# Reading a nanobody interface one mutation at a time

One arginine gives this binding site its character: a positive charge on a strand, surrounded mostly by greasy side chains. A binder here has to cover the hydrophobic surface without leaving that charge unanswered.

The target is an Impact N-terminal domain-containing protein from Agaricomycetes, and the sequence shown may be only one domain of it. The binder is a nanobody, numbered sequentially along the chain rather than by an antibody scheme.

Target: MDDSSTKKSVGTLDSFIKSSRPPPEPLATSQEIRDRGSIFVANIYQATSPEEAKARINHLKHVVHGSRPASHEIAAWRCMVLKYGRTGLGGPDDFELRSGSTDDGENWAGGKVLKVMQIQAIIDAVVIVSRW

Starting nanobody: QVQLVESGGGLVQAGGSLRLSCAASGFTISTYTSRWYRQAPGKEREWVAAIWGGIGITYYADSVKGRFTISRDNAKNTVYLQMNSLKPEDTAVYYCNVINVGPDDKILFYWGQGTQVTVSA

Backbone model:
Amino acid sequence: MDDSSTKKSVGTLDSFIKSSRPPPEPLATSQEIRDRGSIFVANIYQATSPEEAKARINHLKHVVHGSRPASHEIAAWRCMVLKYGRTGLGGPDDFELRSGSTDDGENWAGGKVLKVMQIQAIIDAVVIVSRW
Amino acid sequence: QVQLVESGGGLVQAGGSLRLSCAASGFTISTYTSRWYRQAPGKEREWVAAIWGGIGITYYADSVKGRFTISRDNAKNTVYLQMNSLKPEDTAVYYCNVINVGPDDKILFYWGQGTQVTVSA
């Protein structure tokens, strides 16, 4: 029987078995960047599915930034998801790239983050750029 | 002629250390996300560690955090897994994997053949 879930659950034991529990910390956080009167901070989280990426975005937006909301939480994700019924051992055809972005009211911004992820070969992650 | 070759496996006593290598030929490893997986007999293959391509950020499974370190030497086109404080439950075949997605969203994906690590009590 195919065992497509092992790589997700082993990333953090609780990310698969306790999938509702939020991850504790980002993989990286940028310093503040000032540009044209705005402050930007980027966070990178592990995410192995679009659903996990969206959970990271929601947690950052509503919990981490809950007391001082950012005006925008611009995000993109690129996740290598195992196709139904595949083992993950058969090569690239066992996987599909599930990617997406959200502008969160900042036109075109999500697509720019996604393009950076492509250039930097970032997968299995969500990048969230917060703007104040 | 794309190839990944793991080496450095062997038999080691509990508490010991091993360094695994994953040497790439036919492509530039620094443009790929590199990952280590392991599979014990009768168990599912599990992810262990990863280093992202261009930016080089590392992350680890909880079971190995603080004991294992993934690193990359771009000049040698090689990814390493330094395994310290080894336990019998670390016994497995360790596999190197690299993955990237090209500009046309074509998946570029390779596995090595695996190297056996055995940790005796």
């Amino acid at each position: 029987m195919d065992d497509s879930s092992t790589k997700k659950s082993v990333g953090t034991l609780d990310s698969f078995i306790k999938s509702s529990r939020p991850p504790p910390e980002p993989l990286a956080t940028s310093q503040e960047i000032r540009d044209r009167g705005s402050i930007f901070v980027a966070n990178i989280y592990q995410a192995t599915s679009p659903e996990e990426a969206k959970a990271r975005i929601n947690h950052l937006k509503h919990v981490v930034h809950g007391s001082r909301p950012a005006s925008h939480e611009i995000a993109a994700w690129r996740c290598m998801v195992l196709k139904y019924g595949r083992t993950g051992l058969g090569g690239p055809d066992d996987f599909e790239l599930r990617s997406g972005s959200t502008d969160d009211g900042e036109n075109w911004a999500g697509g720019k983050v996604l393009k950076v992820m492509q250039i930097q070969a970032i997968i299995d992650a969500v990048v969230i750029v917060s703007r104040w | 002629q794309v190839q990944l070759v793991e080496s450095g496996g062997g038999l080691v006593q509990a508490g010991g250390s091993l360094r695994l290598s994953c040497a790439a030929s036919g492509f530039t490893i620094s443009t790929y996300t590199s990952r280590w997986y392991r599979q014990a007999p009768g168990k599912e293959r599990e992810w262990v560690a990863a280093i992202w391509g261009g930016i080089g950020i590392t992350y680890y499974a909880d079971s190995v955090k603080g004991r294992f370190t993934i690193s990359r030497d771009n000049a040698k086109n090689t990814v390493y897994l330094q395994m310290n404080s080894l336990k019998p439950e670390d016994t497995a075949v360790y596999y190197c994997n690299v993955i990237n997605v090209g500009p046309d969203d074509k998946i570029l994906f390779y596995w090595g053949q695996g190297t056996q690590v055995t940790v005796s009590a």

The arginine is Arg78. Near it lie Met80, Phe95, Leu97 and Pro92, with Leu27, Ala28 and Ile44 on other strands. The loop residues Ala121 to Ile123 lead into Asp124, an acidic spot, and Ala125. All structures and outcomes below are computed, not measured: they are in silico predictions that rest on how a model scores the interface. Whether any of these designs binds in reality is unknown.

The starting nanobody has no binding pose the model can place with confidence. Each variant is compared with the template, meaning the best design so far.

## 1. I99V

Position 99 is in CDR3, and this mutation trims isoleucine to the slightly smaller valine. It is predicted to be advantageous, and the variant becomes the template.

With no reliable starting pose, there are no old contacts to compare. In the new model, Val99 sits against the target's Met80 and Ile123. A small hydrophobic side chain suits these two neighbors, though that alone doesn't show why valine outranks isoleucine.

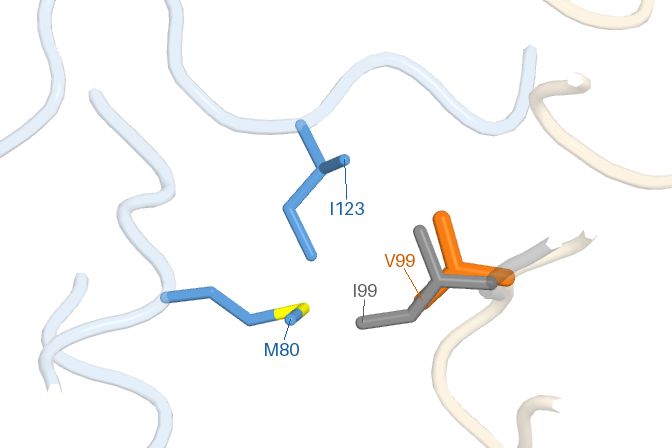
Close-up of I99V with target residues Met80 and Ile123; the old side chain is gray, the new one orange and the target's residues blue. The close-ups each come from a single predicted structure, whose polar contacts are dashed; the text follows the consensus of the predictions, so the two can differ.

## 2. W52F

In CDR2, this mutation swaps one aromatic side chain for a smaller one. Predicted binding is improved, and Phe52 is carried forward.

Trp52 covers the target's Leu27, Ile44, Ile122 and Ala125, and its side chain hydrogen-bonds to the backbone of Ile123. Phe52 keeps only the contacts with Leu27 and Ile122. Phenylalanine remains a good chemical match for that greasy pair, but the contact list gets shorter, so it doesn't explain the gain.

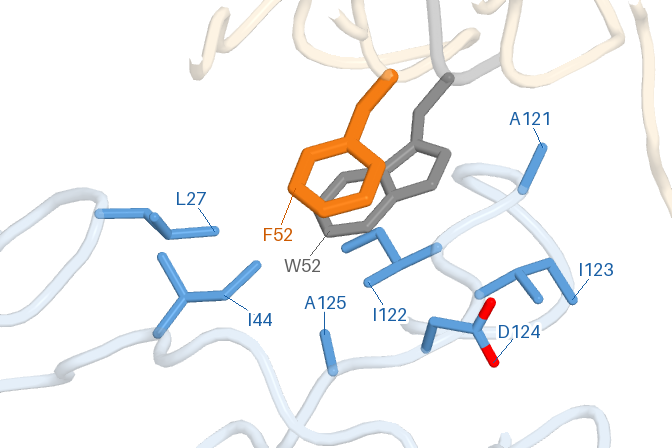
Close-up of W52F with target residues Leu27, Ile44, Ala121, Ile122, Ile123, Asp124 and Ala125.

## 3. G53P, P103V and F109M

Three mutations arrive together: G53P in CDR2, and P103V and F109M in CDR3. The variant is predicted to bind more tightly than the template and replaces it.

Gly53 has only marginal contact with Gln120 and Ala121, whereas Pro53 rests on Ala121. Pro103 has no steady contact; Val103 reaches Gln118 and Ile119. Met109 covers the same Gly91, Pro92 and Phe95 as Phe109 did.

The whole pose also shifts. Hydrogen bonds from Thr33, Gly54 and Ile55 to Gln120 and Ala121 disappear, while the backbones of Val101 and Gly102 now hydrogen-bond to Arg78 and Asp105 forms a salt bridge with it. Answering that buried-looking charge is a plausible reason for the gain, but no single mutation can be credited.

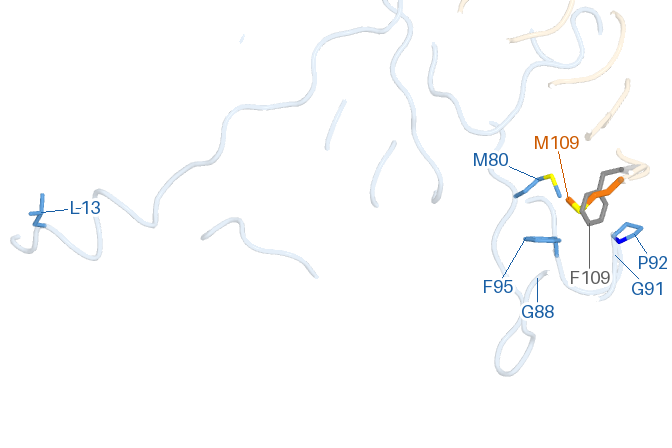
Close-up of F109M with target residues Leu13, Met80, Gly88, Gly91, Pro92 and Phe95.

## 4. Y59S

Tyr59, in CDR2, becomes a small polar serine. The mutation is predicted to be tolerated: the variant ranks level with the template, which stays as it was.

Tyr59 lies against the target's Leu27 and Gln46, and Ser59 keeps only a trace of either contact. Phe52 picks up Ala125 in the new model. The likely reading is that the tyrosine's packing contributes little to the prediction.

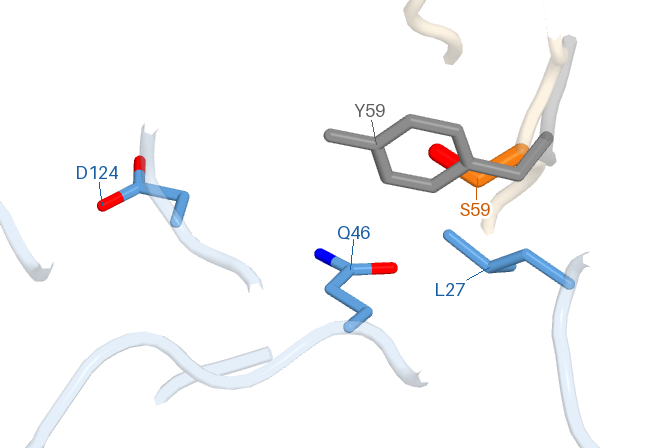
Close-up of Y59S with target residues Leu27, Gln46 and Asp124.

## 5. Y59M

The same tyrosine is now replaced by methionine, a flexible hydrophobic side chain. This is predicted to be strongly damaging, and the template keeps Tyr59.

The contacts with Leu27 and Gln46 can't be followed into the variant, because the model no longer settles on a trustworthy pose. Losing the tyrosine's packing is a poor explanation, since serine loses most of it at no predicted cost. The contacts leave this result unexplained.

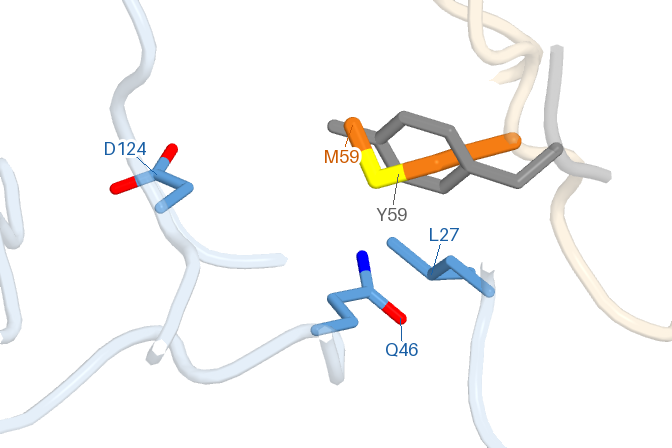
Close-up of Y59M with target residues Leu27, Gln46 and Asp124.

## 6. Y59E, V99A and I107T

This variant combines Y59E in CDR2 with V99A and I107T in CDR3. Predicted binding is greatly reduced, and none of the three is kept.

In the template, Tyr59 touches Leu27 and Gln46, Val99 sits on Met80, and Ile107 covers Met80, Pro92 and Phe95. The variant has no dependable pose. Two of the mutations cut back hydrophobic side chains that face hydrophobic target residues, which probably hurts, but the three effects can't be separated.

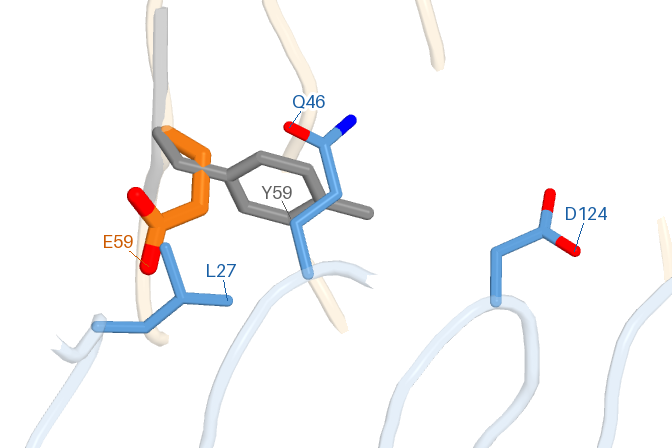
Close-up of Y59E, with the variant laid onto the earlier design's pose, and target residues Leu27, Gln46 and Asp124.

## 7. G102A and I107L

Both mutations are in CDR3 and look mild: G102A adds a methyl group, and I107L rearranges a side chain of the same size. Together they are predicted to be severely damaging, so the template is unchanged.

Before the change, the backbone of Gly102 hydrogen-bonds to Arg78 and Ile107 packs against Met80, Pro92 and Phe95. Afterward the pose can't be trusted. Either a tight fit around residue 102 or the altered shape at 107 could be responsible.

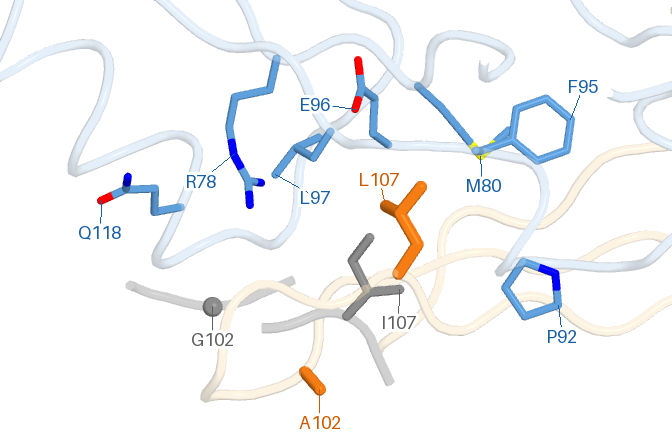
Close-up of I107L and G102A with target residues Arg78, Met80, Pro92, Phe95, Glu96, Leu97 and Gln118.

## 8. V99F

Val99 becomes phenylalanine, keeping the hydrophobic character but adding a bulky ring. The variant is predicted to bind far more weakly, and Val99 stays.

Val99 rests on the target's Met80; with Phe99, no pose holds up. The likely problem is size. That would fit the first comparison too, where valine ranked above the larger isoleucine.

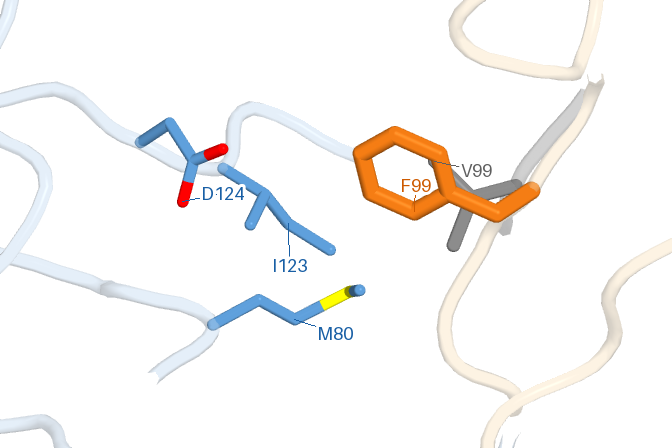
Close-up of V99F with target residues Met80, Ile123 and Asp124.

## 9. M109G

Here the methionine near the end of CDR3 loses its side chain altogether. Predicted binding drops sharply, and the template keeps Met109.

Met109 covers Gly91, Pro92 and Phe95 on the target. Glycine has no side chain to do that job, and the model finds no convincing placement. Loss of hydrophobic cover is the simplest inference.

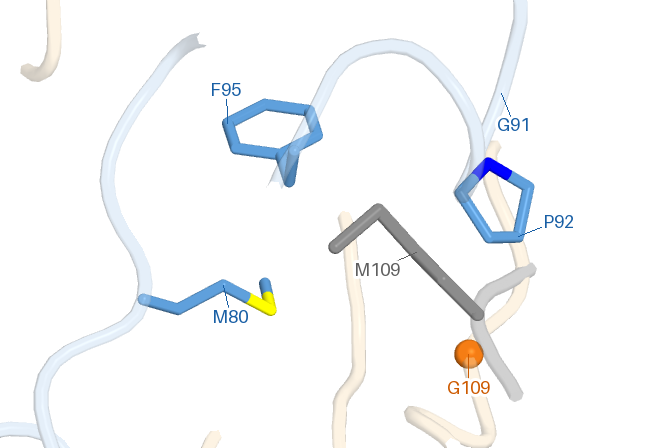
Close-up of M109G with target residues Met80, Gly91, Pro92 and Phe95.

## 10. I57M and D105M

One mutation falls in CDR2 (I57M) and the other in CDR3 (D105M), both introducing methionine. The pair is predicted to be highly damaging and is not carried forward.

Ile57 packs on Leu27 and Ala28. Asp105 makes a salt bridge with Arg78 and also touches Leu97. Methionine is uncharged, so it can't replace that salt bridge, a likely part of the loss. With no reliable pose, the share due to I57M remains unknown.

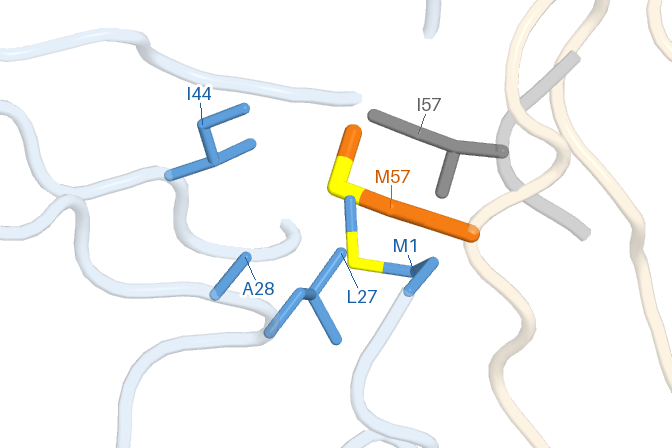
Close-up of I57M with target residues Met1, Leu27, Ala28 and Ile44.

## 11. V101L, V103I and I107V

Three CDR3 positions exchange one aliphatic side chain for another. Predicted binding is much reduced, and the template stands.

Val101 packs around Arg78, Met80, Leu97 and Ile123 and hydrogen-bonds to Arg78 through its backbone. Val103 meets Gln118 and Ile119, while Ile107 meets Met80, Pro92 and Phe95. None of this can be traced in the variant, which lacks a credible pose. Hydrophobicity is preserved throughout, so size or shape is the likelier issue, at a position this variant can't identify.

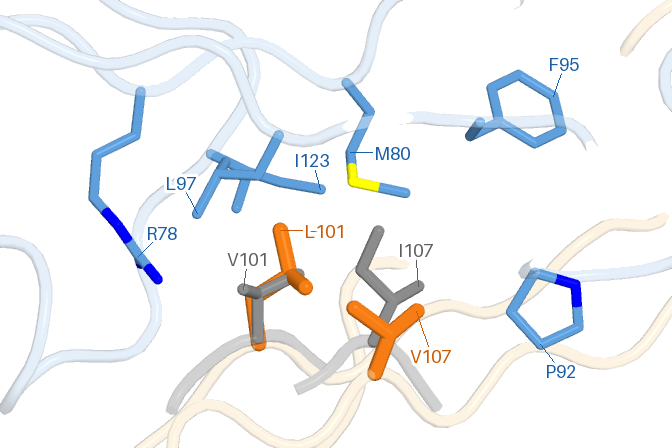
Close-up of V101L and I107V with target residues Arg78, Met80, Pro92, Phe95, Leu97 and Ile123.

## 12. P53L

Pro53, in CDR2, becomes the larger and more flexible leucine. This is predicted to be strongly damaging, so proline remains.

The local contacts actually grow: Leu53 touches Gln120 as well as Ala121. Thr33, Ile55 and Asn100 also gain contacts nearby. Across the interface, however, the backbone hydrogen bonds from Val101 and Gly102 to Arg78 vanish, as does Val101's contact with Ile123. The extra packing seems not to compensate for leaving Arg78 less well satisfied.

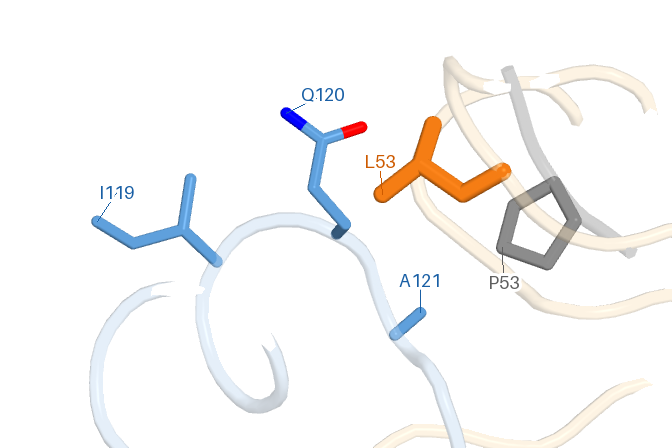
Close-up of P53L with target residues Ile119, Gln120 and Ala121.

## 13. R35L

Arg35, in CDR1, is replaced by leucine, which removes a positive charge. The variant is predicted to bind much more weakly, and Arg35 stays.

Arg35 forms a salt bridge with the target's Asp124. Leucine can't do so, and no solid pose emerges. An acidic residue left without its partner is a reasonable explanation.

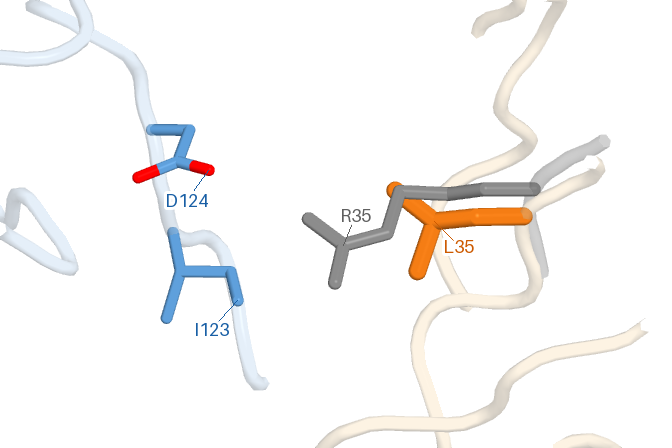
Close-up of R35L with target residues Ile123 and Asp124.

## 14. I107V

This mutation, seen earlier in company, is now tested alone. It shortens the CDR3 side chain by one carbon. Predicted binding falls steeply, and Ile107 is retained.

Ile107 fills in against Met80, Pro92 and Phe95, and the valine variant has no firm pose. Valine probably covers this hydrophobic cluster less fully. The result also means I107V could by itself account for the earlier triple variant's loss, without clearing its companions.

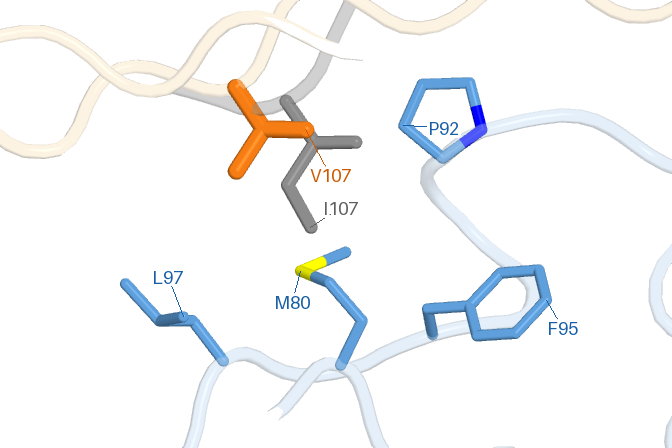
Close-up of I107V with target residues Met80, Pro92, Phe95 and Leu97.

## 15. G54R and D104S

G54R adds a long, charged side chain in CDR2, and D104S removes a charge in CDR3. Together they are predicted to be advantageous, and both enter the template.

Gly54 has no steady contact with the target, while the side chain of Arg54 hydrogen-bonds to the backbone of Gln120. Residue 104 makes no lasting contact either as aspartate or as serine. The new hydrogen bond is a plausible source of the gain, but the mutations weren't separated.

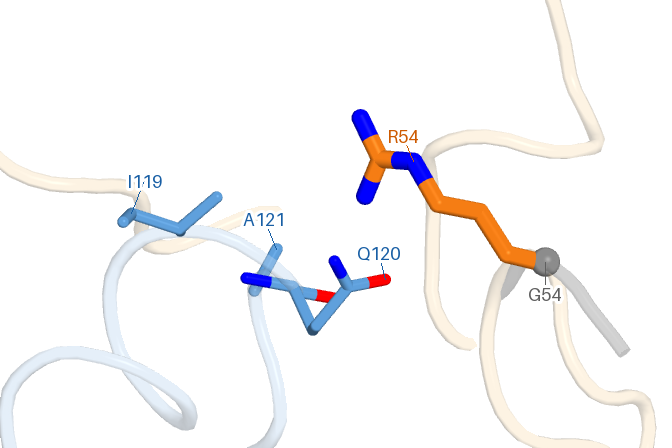
Close-up of G54R with target residues Ile119, Gln120 and Ala121.

## 16. Y59D

Position 59 changes again, this time to a short, negatively charged aspartate. Predicted binding is essentially unchanged, and the template keeps its tyrosine.

Asp59 still touches Leu27 but gives up Gln46. As with serine, losing part of the tyrosine's contact carries no clear predicted penalty, which suggests this spot isn't critical to the interface.

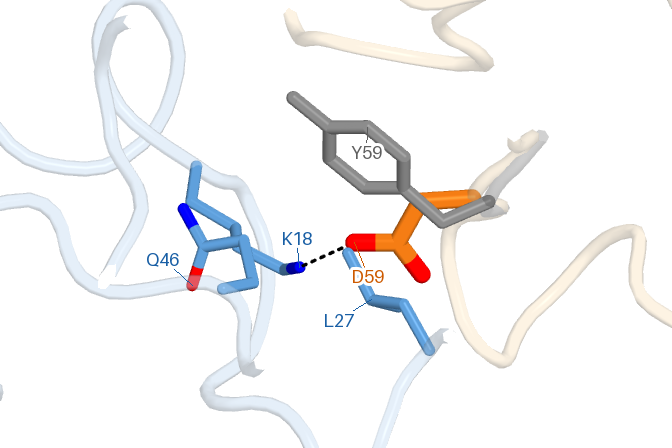
Close-up of Y59D, with the old binder laid onto the new pose, and target residues Lys18, Leu27 and Gln46.

## 17. V101L

Val101, in the middle of CDR3, becomes leucine, this time alone. The mutation is predicted to be severely damaging and is not adopted.

Leu101 keeps the backbone hydrogen bond to Arg78 and the contact with Ile123, and it gains Met80. It loses its packing on Arg78 and Leu97. Farther away, Arg54 drops its hydrogen bond to Gln120, Phe52 leaves Ile44, and Trp111 leaves Leu89. The larger side chain probably disturbs how the whole binder sits.

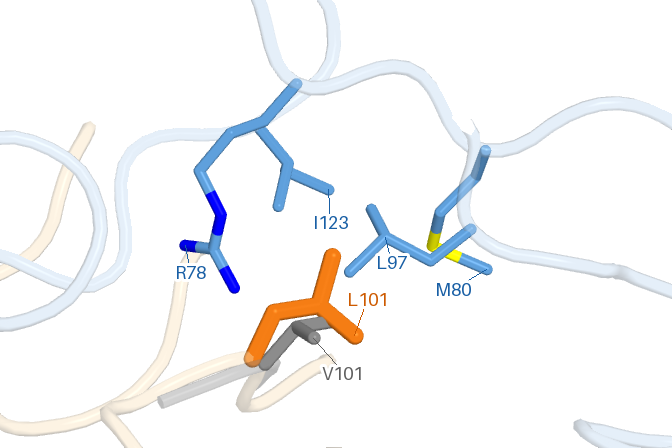
Close-up of V101L with target residues Arg78, Met80, Leu97 and Ile123.

## The design that comes out on top

The overall best is the template from the G54R and D104S variant. It carries I99V, W52F, G53P, P103V, F109M, G54R and D104S, and is predicted to be far better than the start, with a confident modelled interface.

Final nanobody: QVQLVESGGGLVQAGGSLRLSCAASGFTISTYTSRWYRQAPGKEREWVAAIFPRIGITYYADSVKGRFTISRDNAKNTVYLQMNSLKPEDTAVYYCNVVNVGVSDKILMYWGQGTQVTVSA

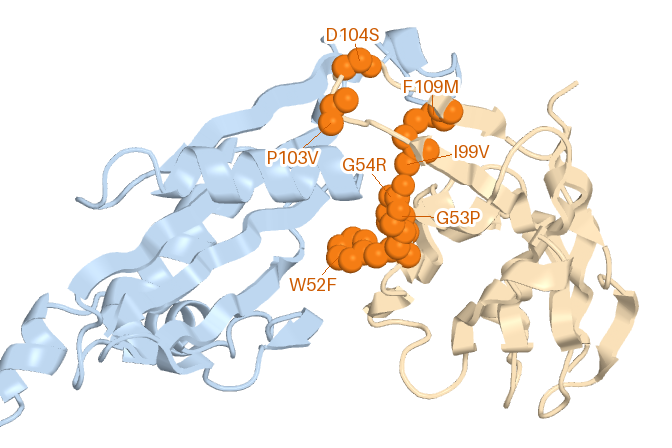
The whole final complex, with the target pale blue, the binder pale orange, and the side chains that differ from the start shown as orange spheres.

## What this target wants from a binder

The predictions favor meeting both charges. Arg35 pairs with Asp124, and losing it is costly. Asp105 pairs with Arg78, which the backbones of Val101 and Gly102 also contact; D105M failed only alongside I57M, so the value of Asp105 is likely rather than isolated.

Around those charges, they favor closely fitted hydrophobic side chains. Position 107 wants isoleucine, since even valine fails on its own. Position 101 wants valine rather than leucine. Position 99 also prefers valine, with isoleucine ranking lower and phenylalanine far lower. Position 109 needs a real side chain such as methionine to cover Gly91, Pro92 and Phe95; glycine doesn't serve.

In CDR2, phenylalanine is favored over tryptophan at 52, and proline over leucine at 53. Arg54 looks helpful through its bond to Gln120, though it was tested only with D104S. Position 59 is more forgiving: tyrosine, serine and aspartate rank alike, but methionine does not.

The main things to avoid are removing a charge that has a partner, adding bulk at 99 or 101, and assuming that similar hydrophobic residues are interchangeable. Nor is a longer list of local contacts enough: P53L gains contacts beside the mutation, yet is predicted to bind far more weakly.